# Minibinder design against a Fulvivirga adhesin domain-containing protein

The target was an adhesin domain-containing protein from Fulvivirga.

Target sequence: MQRNVISFLVIGLLLGVSSAHAQVKKQFSVEGDANVEQINLKFAVNSGICSIKAGDGDESVTVYSNQDYDNYNHSFNKSISGKVATIDLSLEDKVNPGISQSISRSVFGSKKDIESNLWRVYLNRNKIYTLDLVYGLGQADIDLSGVAVRNLKVHTGSADINVGYFSELENSVQMDTFYVKVDMGTIAVKQLNHANSKFVKADVGFGDLLLDMTGKNSTSSSVHGSVGAGNLYILLPNEQTPMIVRVHDSWLCQVKLSKSFKPYGKNTFVNEAFSEDAENLISFFLDVSMGNIIFKER

Starting binder, the first reference: DRKERIIRFLEDLKDFFEEFDPGVTDLLREILDIIKKGPSDEDKPQVRELLKRLRSLLRSKELREKLFKNNFFFFFDFFRR

The two are predicted to dock like this:
Amino acid sequence: MQRNVISFLVIGLLLGVSSAHAQVKKQFSVEGDANVEQINLKFAVNSGICSIKAGDGDESVTVYSNQDYDNYNHSFNKSISGKVATIDLSLEDKVNPGISQSISRSVFGSKKDIESNLWRVYLNRNKIYTLDLVYGLGQADIDLSGVAVRNLKVHTGSADINVGYFSELENSVQMDTFYVKVDMGTIAVKQLNHANSKFVKADVGFGDLLLDMTGKNSTSSSVHGSVGAGNLYILLPNEQTPMIVRVHDSWLCQVKLSKSFKPYGKNTFVNEAFSEDAENLISFFLDVSMGNIIFKER
Amino acid sequence: DRKERIIRFLEDLKDFFEEFDPGVTDLLREILDIIKKGPSDEDKPQVRELLKRLRSLLRSKELREKLFKNNFFFFFDFFRR
């Protein structure tokens, strides 16, 4: 019998590092209401590392954090009208505590930066959401798998965001609008086909935005992309999906269509599968100023 | 009018960073100087390179830490008209 002692030592060192993870505690819990069928959630985070996903509880929204309740600014409003609840939740870091911050660091030996705050948010699998998510700085993973979403807006100033469908569990309702807006950060949209959205809107200021559209769609949709000075990357479905692209560009922009597109009038391009009567037609409407739009085939 | 919208946006961005980050401000000034004088097709590679450098600075850890420390959660709407 022979054992590899070096392999066990390497495993032990890696486990030692992972044991330093910060613990999270429940900070906010908005009780569920059996009479409420739809939740309009406005959720704003100034900074930190955040995850949003479906949970197993009956709460309308639950937030866990590694910060004590008194260590950050927060606001909360809830109202109910008929079967619709509106929840407005804002989580702000305390910035520039002055002498108190210096004393706090001395006592606890901690350092505070963008990544110091951990936020874990859980949504209800049995409610239908309209989500308006605003994220300033840091990183967020927004997993919509297992959440029924009628409308989505994600706006980041300078964060790096992954949003969409991290598993094969698709939206159980048809989404009206899937809206992503990046000013200077990045947004990667995963498996957009699982949203079942009629309308997709992508606004890119200076940042980067990726739309993963590689999956199959059975219904038609429209994609409105507006690019200032950043980059919009579109990963296309297979060539059997009918597509039409309309472009309004300027002298500084760069639009790289895949080779499968050919002219179909002024500033308009179609692929071979295109048919005006197609039930699964994807229509792109692109407005590009100084930035780039890049289509990629799989 | 698209040119004037681009100039206005870049001017607003330069004004925001002028007291805050000279590196970003210098790149914006260079881009504005080219755009305002009526750039030619020969200017495109230079402007694209300047924009690439600007995007890199705007995403840098150093700039993001400055925004955090100054309580700026920077939302700048390029698309307002």

All structures were modelled, so every effect on binding is a prediction rather than a measurement.

Trial 1. R2V, L13F, F68K and F76Y weakened the modelled interaction. In helix 1, Val2 lost arginine's salt bridge to target Asp287 and its nearby hydrogen bonds. In helix 4, Lys68 kept only part of phenylalanine's packing, losing target Ser47 and Asp113. Binder Tyr76 lost a backbone hydrogen bond to target Asp183. These losses probably outweighed the new packing of binder Phe13 against target Met184.

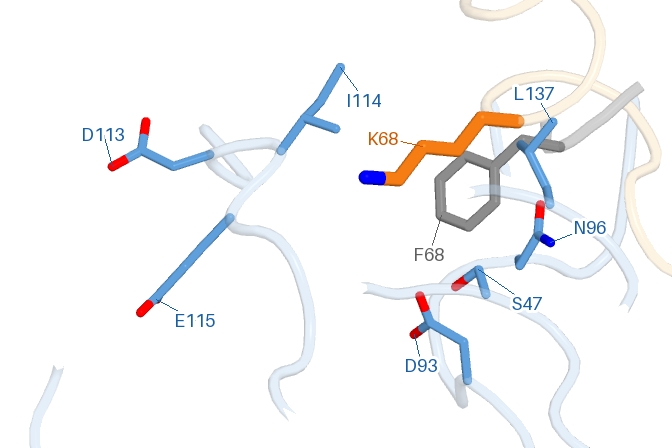
F68K near target Ser47, Ile114 and Leu137, with the old side chain gray, the new one orange and target residues blue. Each close-up shows one of several predicted models, with close polar atoms joined by dashes; a bond that most other predictions lack is treated as absent in the text.

Trial 2. L13S, P39G, L51I and K61P were predicted to boost binding, and this design became the reference. Binder Ser13 and Ile51 still lay against target Phe206 and Met290, respectively, while Gly39 only grazed target Trp251 and Pro61 made no lasting contact. The unchanged binder Phe9 gained target Gly228, Ala229 and Met290, so the benefit may have come indirectly, from better seating of helix 1.

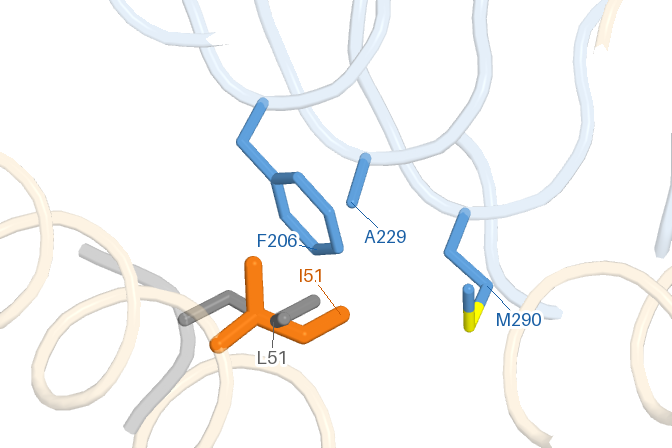
L51I beside target Phe206, Ala229 and Met290.

Trial 3. With L28M, L58A, F76L and F79I, predicted affinity was lower. The small Ala58 in helix 3 no longer reached target Met184, and Ile79 in helix 5 lost the ring's packing around target Val204 and Val227. The binder shifted, breaking the salt bridge from its Arg55 to target Asp208. New packing by binder Met28 and Leu76 apparently did not compensate.

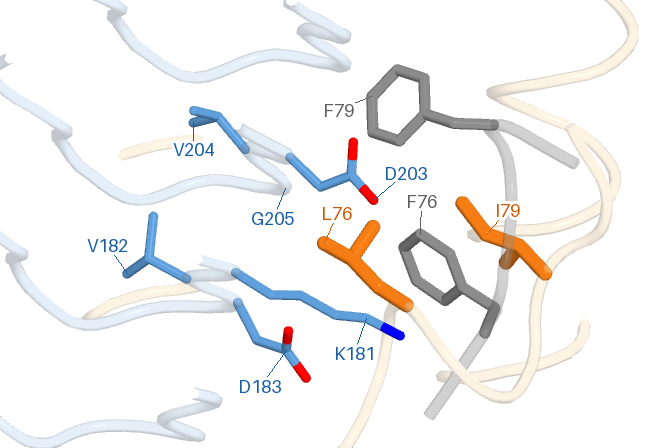
F76L and F79I near target Lys181, Asp183 and Asp203, with the old binder laid onto the new pose.

Trial 4. F9Y, I31Y, K44L and F79V were predicted to be very harmful. The binder could not be placed reliably, leaving no new contacts to interpret. In the reference, Phe9 had nestled against target Phe206 and Met290, Lys44 had hydrogen-bonded to the backbone of target Cys253, and Phe79 had covered target Val204. Disturbing any of these could have contributed.

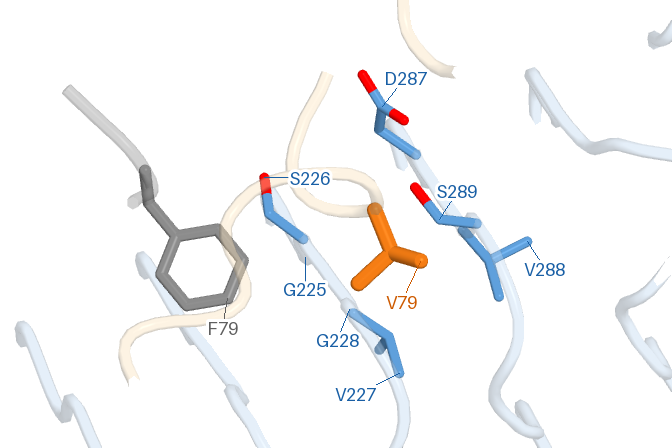
F79V near target Ser226, Val227 and Gly228, with the variant laid onto the earlier pose.

Trial 5. K44R, R59N, K69A and N71R were predicted to be harmless but brought no gain, so the reference stayed. In helix 3, Arg44, long and positive like lysine, kept the bond to target Cys253 and added one to the Trp251 backbone. Binder Asn59 gave up a salt bridge to target Asp208, suggesting that this bridge was dispensable. Binder positions 69 and 71 had little contact before or after.

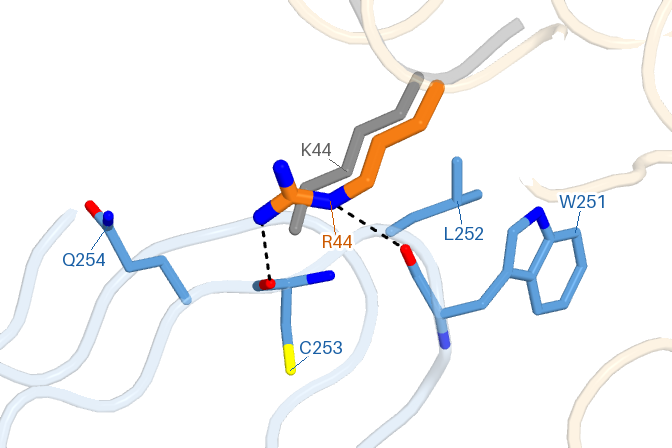
K44R beside target Trp251, Leu252 and Cys253.

Trial 6. R5F, I6L, F73V and F79W made the modelled interaction much weaker. In helix 1, Phe5 could not keep the salt bridge to target Asp287, and Leu6 retained target Met290 but lost Ser289. In the binder loop, Phe73 had contacted target Ala44 to Asn46, Glu92, Val134 and Gly157, whereas Val73 reached only target Gly136. Binder Trp79 remained against target Val227. No single replacement could be blamed.

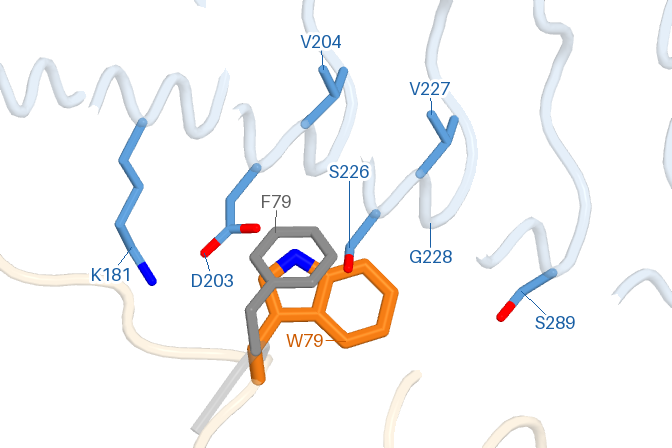
F79W near target Asp203, Ser226 and Val227.

Trial 7. Predicted affinity was far lower with I31W, K44I, I51L and F73H. The binder adopted a different pose, with its Trp31 against target Met290 and its Leu51 against target Phe206 and Ala229. Binder Ile44, whose side chain cannot donate a hydrogen bond, lost target Trp251 to Cys253. Binder His73 traded phenylalanine's broad contact for packing on target Gly157 alone.

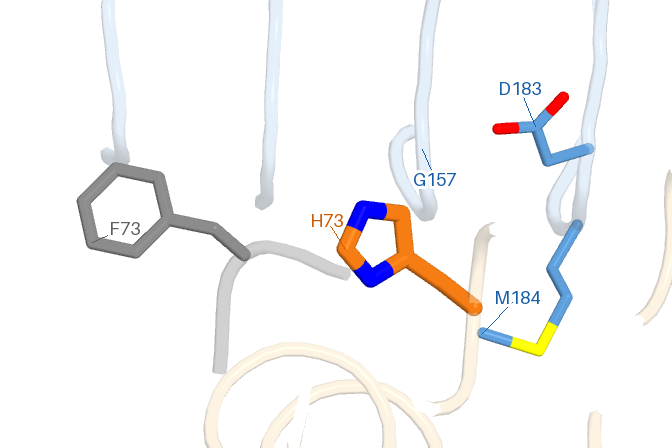
F73H near target Gly157, Asp183 and Met184, with the old binder laid onto the new pose.

Trial 8. R2K, R59L, P61M and F73N left predicted affinity about the same and were not kept. Binder Lys2 preserved the salt bridge to target Asp287, Leu59 exchanged its bridge for packing on target Met184, and Met61 stayed clear. Binder Asn73 lost the ring's contacts, but the pose shifted and binder Lys3, Ile6 and Gly39 engaged target Trp251. Gains and losses may have cancelled.

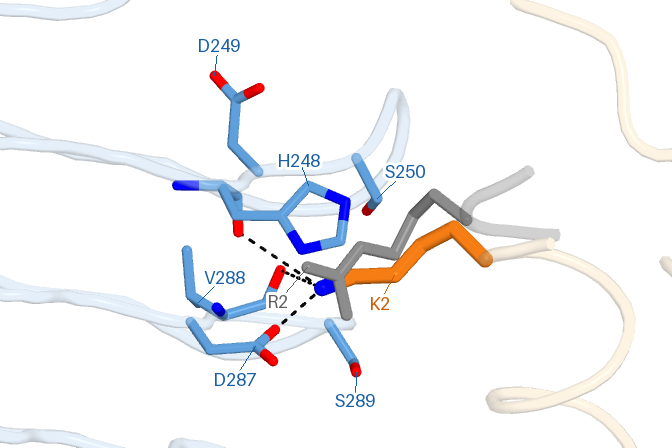
R2K near target His248, Asp287 and Val288.

Trial 9. V47P, R59V, N71D and F74Y were predicted to diminish binding sharply. Binder Pro47 still touched target Leu252, but proline lacks a backbone NH and may have strained helix 3. In the loop, Tyr74 left target Val134 and His155, perhaps because its hydroxyl fitted poorly there. Binder Val59 lost the bridge to target Asp208, and binder Asp71 made no stable contact.

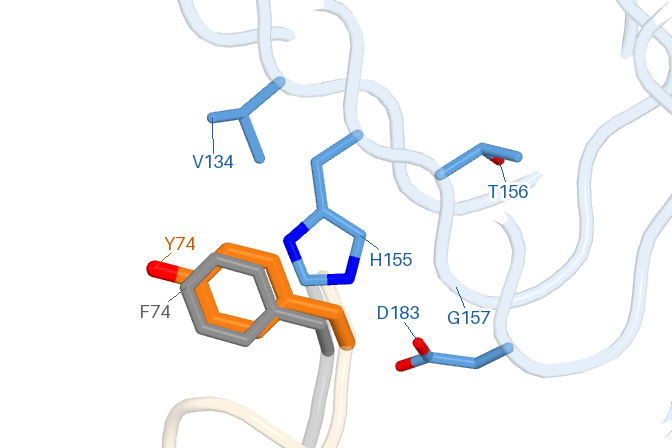
F74Y near target Val134, His155 and Asp183.

Trial 10. The modelled interaction became much weaker with R55K, E65M, F75L and D77E. Although their charges were unchanged, binder Lys55 and Glu77 lost salt bridges to target Asp208 and Lys181, respectively, suggesting that reach and geometry mattered too. Binder Leu75 kept target Met184 but lost Asp183, while binder Met65 merely brushed target Ser104.

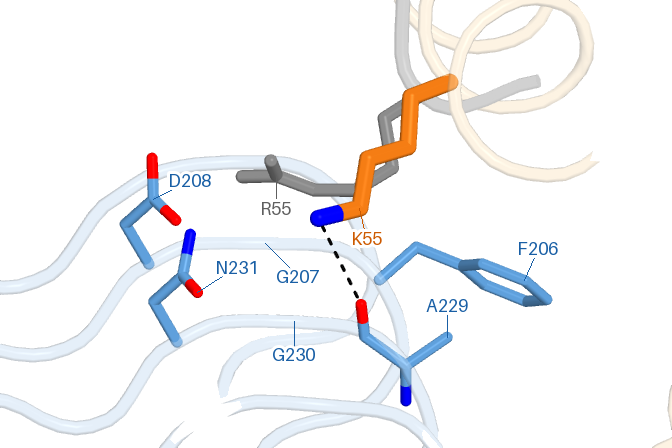
R55K near target Phe206, Asp208 and Ala229.

Trial 11. R2K, R64K, E65R and K66R gave higher predicted affinity and were carried forward as the new reference. Binder Lys2 held target Asp287 and the backbones of His248 and Val288. Binder Lys3, Ile6 and Gly39 engaged target Trp251, as in trial 8, which hinted at a role for the shared R2K without isolating it. In helix 4, Lys64 lost hydrogen bonds to target Ser158, and neither new arginine made lasting contact.

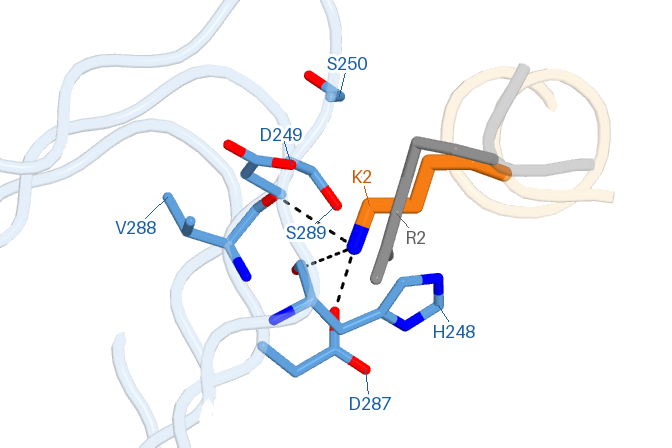
R2K beside target His248, Ser250 and Asp287.

Trial 12. I6V, F9Y, I35V and F68Q were predicted to be strongly harmful. Binder Tyr9 lost target Gly205 and Ala229, possibly because the site had no room for a hydroxyl. The shorter binder Val6 and Val35 swapped partners between target Trp251 and Leu252, and binder Lys2 lost its bridge to target Asp287. In helix 4, Gln68 retained only target Leu137.

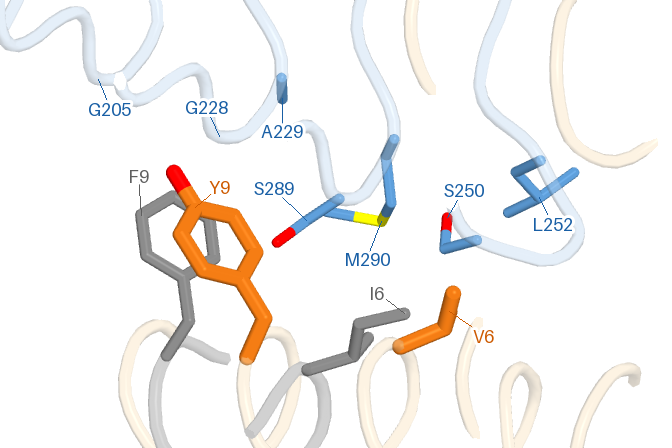
F9Y and I6V near target Gly228, Leu252 and Met290.

Trial 13. G39Y, L54M, R55M and F72R lowered predicted affinity. Neutral Met55 in helix 3 could not form the salt bridge to target Asp208, and charged Arg72 in the loop left the largely nonpolar patch of target Leu137, Gly157 and Met184. Binder Tyr39 exchanged a backbone hydrogen bond to target Trp251 for packing, while binder Met54 stayed against target Phe206.

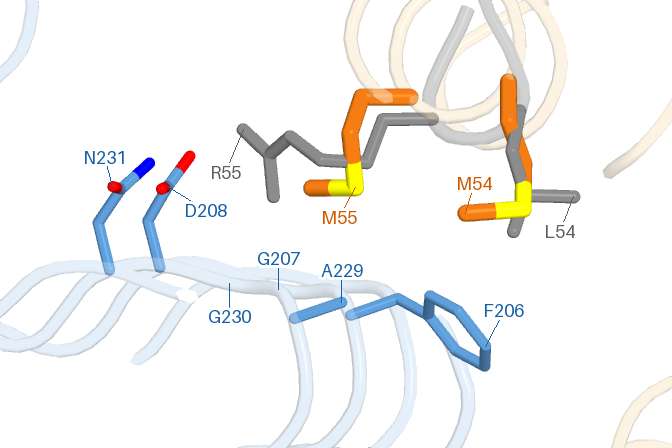
R55M and L54M near target Phe206, Gly207 and Asp208.

Trial 14. F17L, S40N, R55Y and F74L were predicted to diminish binding. The smaller binder Leu17 scarcely reached target Met184, and Leu74 lost target Val134 and His155. Binder Tyr55 hydrogen-bonded to target Asp208 but offered no opposite charge. Binder Asn40 remained marginal, and the contacts with target Trp251 gained in trial 11 disappeared.

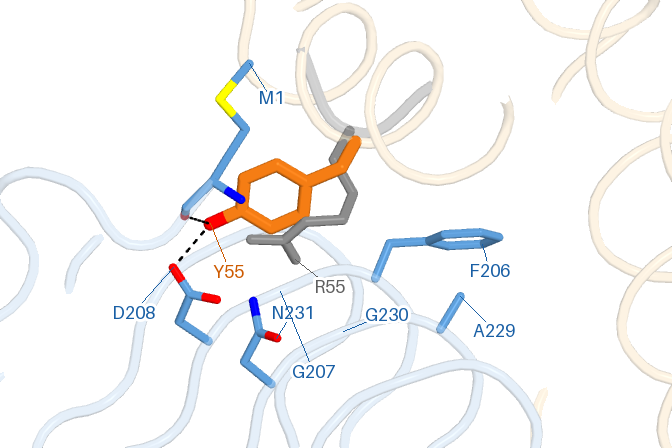
R55Y beside target Phe206 and Asp208.

Trial 15. With F17Y, F68W, F73Y and F79Y, the modelled interaction got weaker. Binder Trp68 and Tyr73 gained hydrogen bonds to target Asp93 and Glu92, respectively, while binder Tyr17 and Tyr79 lay against target Met184 and Ser226. However, Tyr73 lost some packing and the backbone bond to target Gly157, and contacts with target Trp251 again fell away. These losses probably outweighed the new bonds.

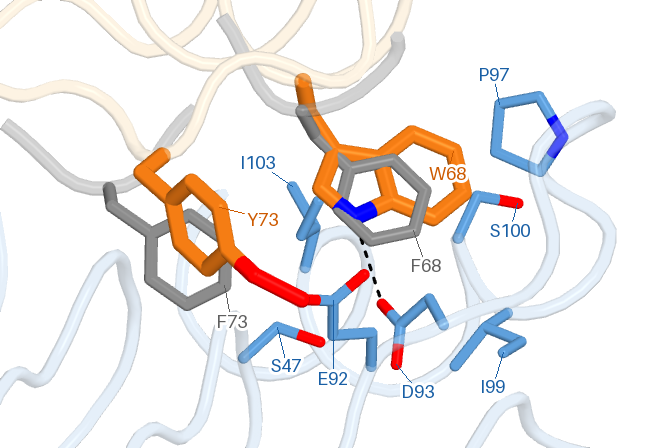
F68W and F73Y near target Glu92, Asp93 and Ile103.

The best design came from trial 11 and combined R2K, L13S, P39G, L51I, K61P, R64K, E65R and K66R. Its interface was modelled with confidence, and its predicted affinity was far higher than that of the start.

Final sequence: DKKERIIRFLEDSKDFFEEFDPGVTDLLREILDIIKKGGSDEDKPQVRELIKRLRSLLRSPELKRRLFKNNFFFFFDFFRR

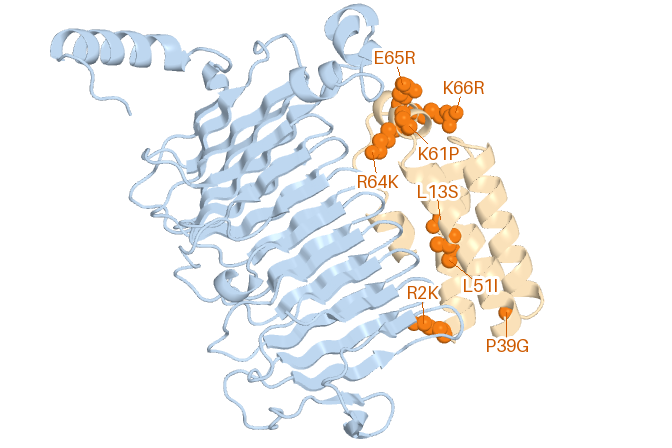
The final complex, with the target pale blue, the binder pale orange and side chains that differ from the start as orange spheres.

Because replacements came in groups, the preferences at each position remained inferences. The predictions favored a hydrophobic centre, with binder Ile6, Phe9, Ile51 and Leu58 covering target Met290, Phe206 and Met184. They also favored phenylalanine at binder positions 68 and 72 to 75, against the target surface around Val134, Leu137 and Met184, although Asn73 was tolerated in one shifted pose.

Around this centre, the predictions favored specific positive side chains on the binder: Lys2 and Arg5 for target Asp287, Arg55 for target Asp208, and lysine or arginine at 44 for the backbone of target Cys253. Contact with target Trp251 appeared helpful, whereas the salt bridge from binder Arg59 seemed optional. The predictions argued against tyrosine at binder position 9, aliphatic residues at 44, proline within helix 3, and replacing Arg55 or Phe74, even with close chemical relatives.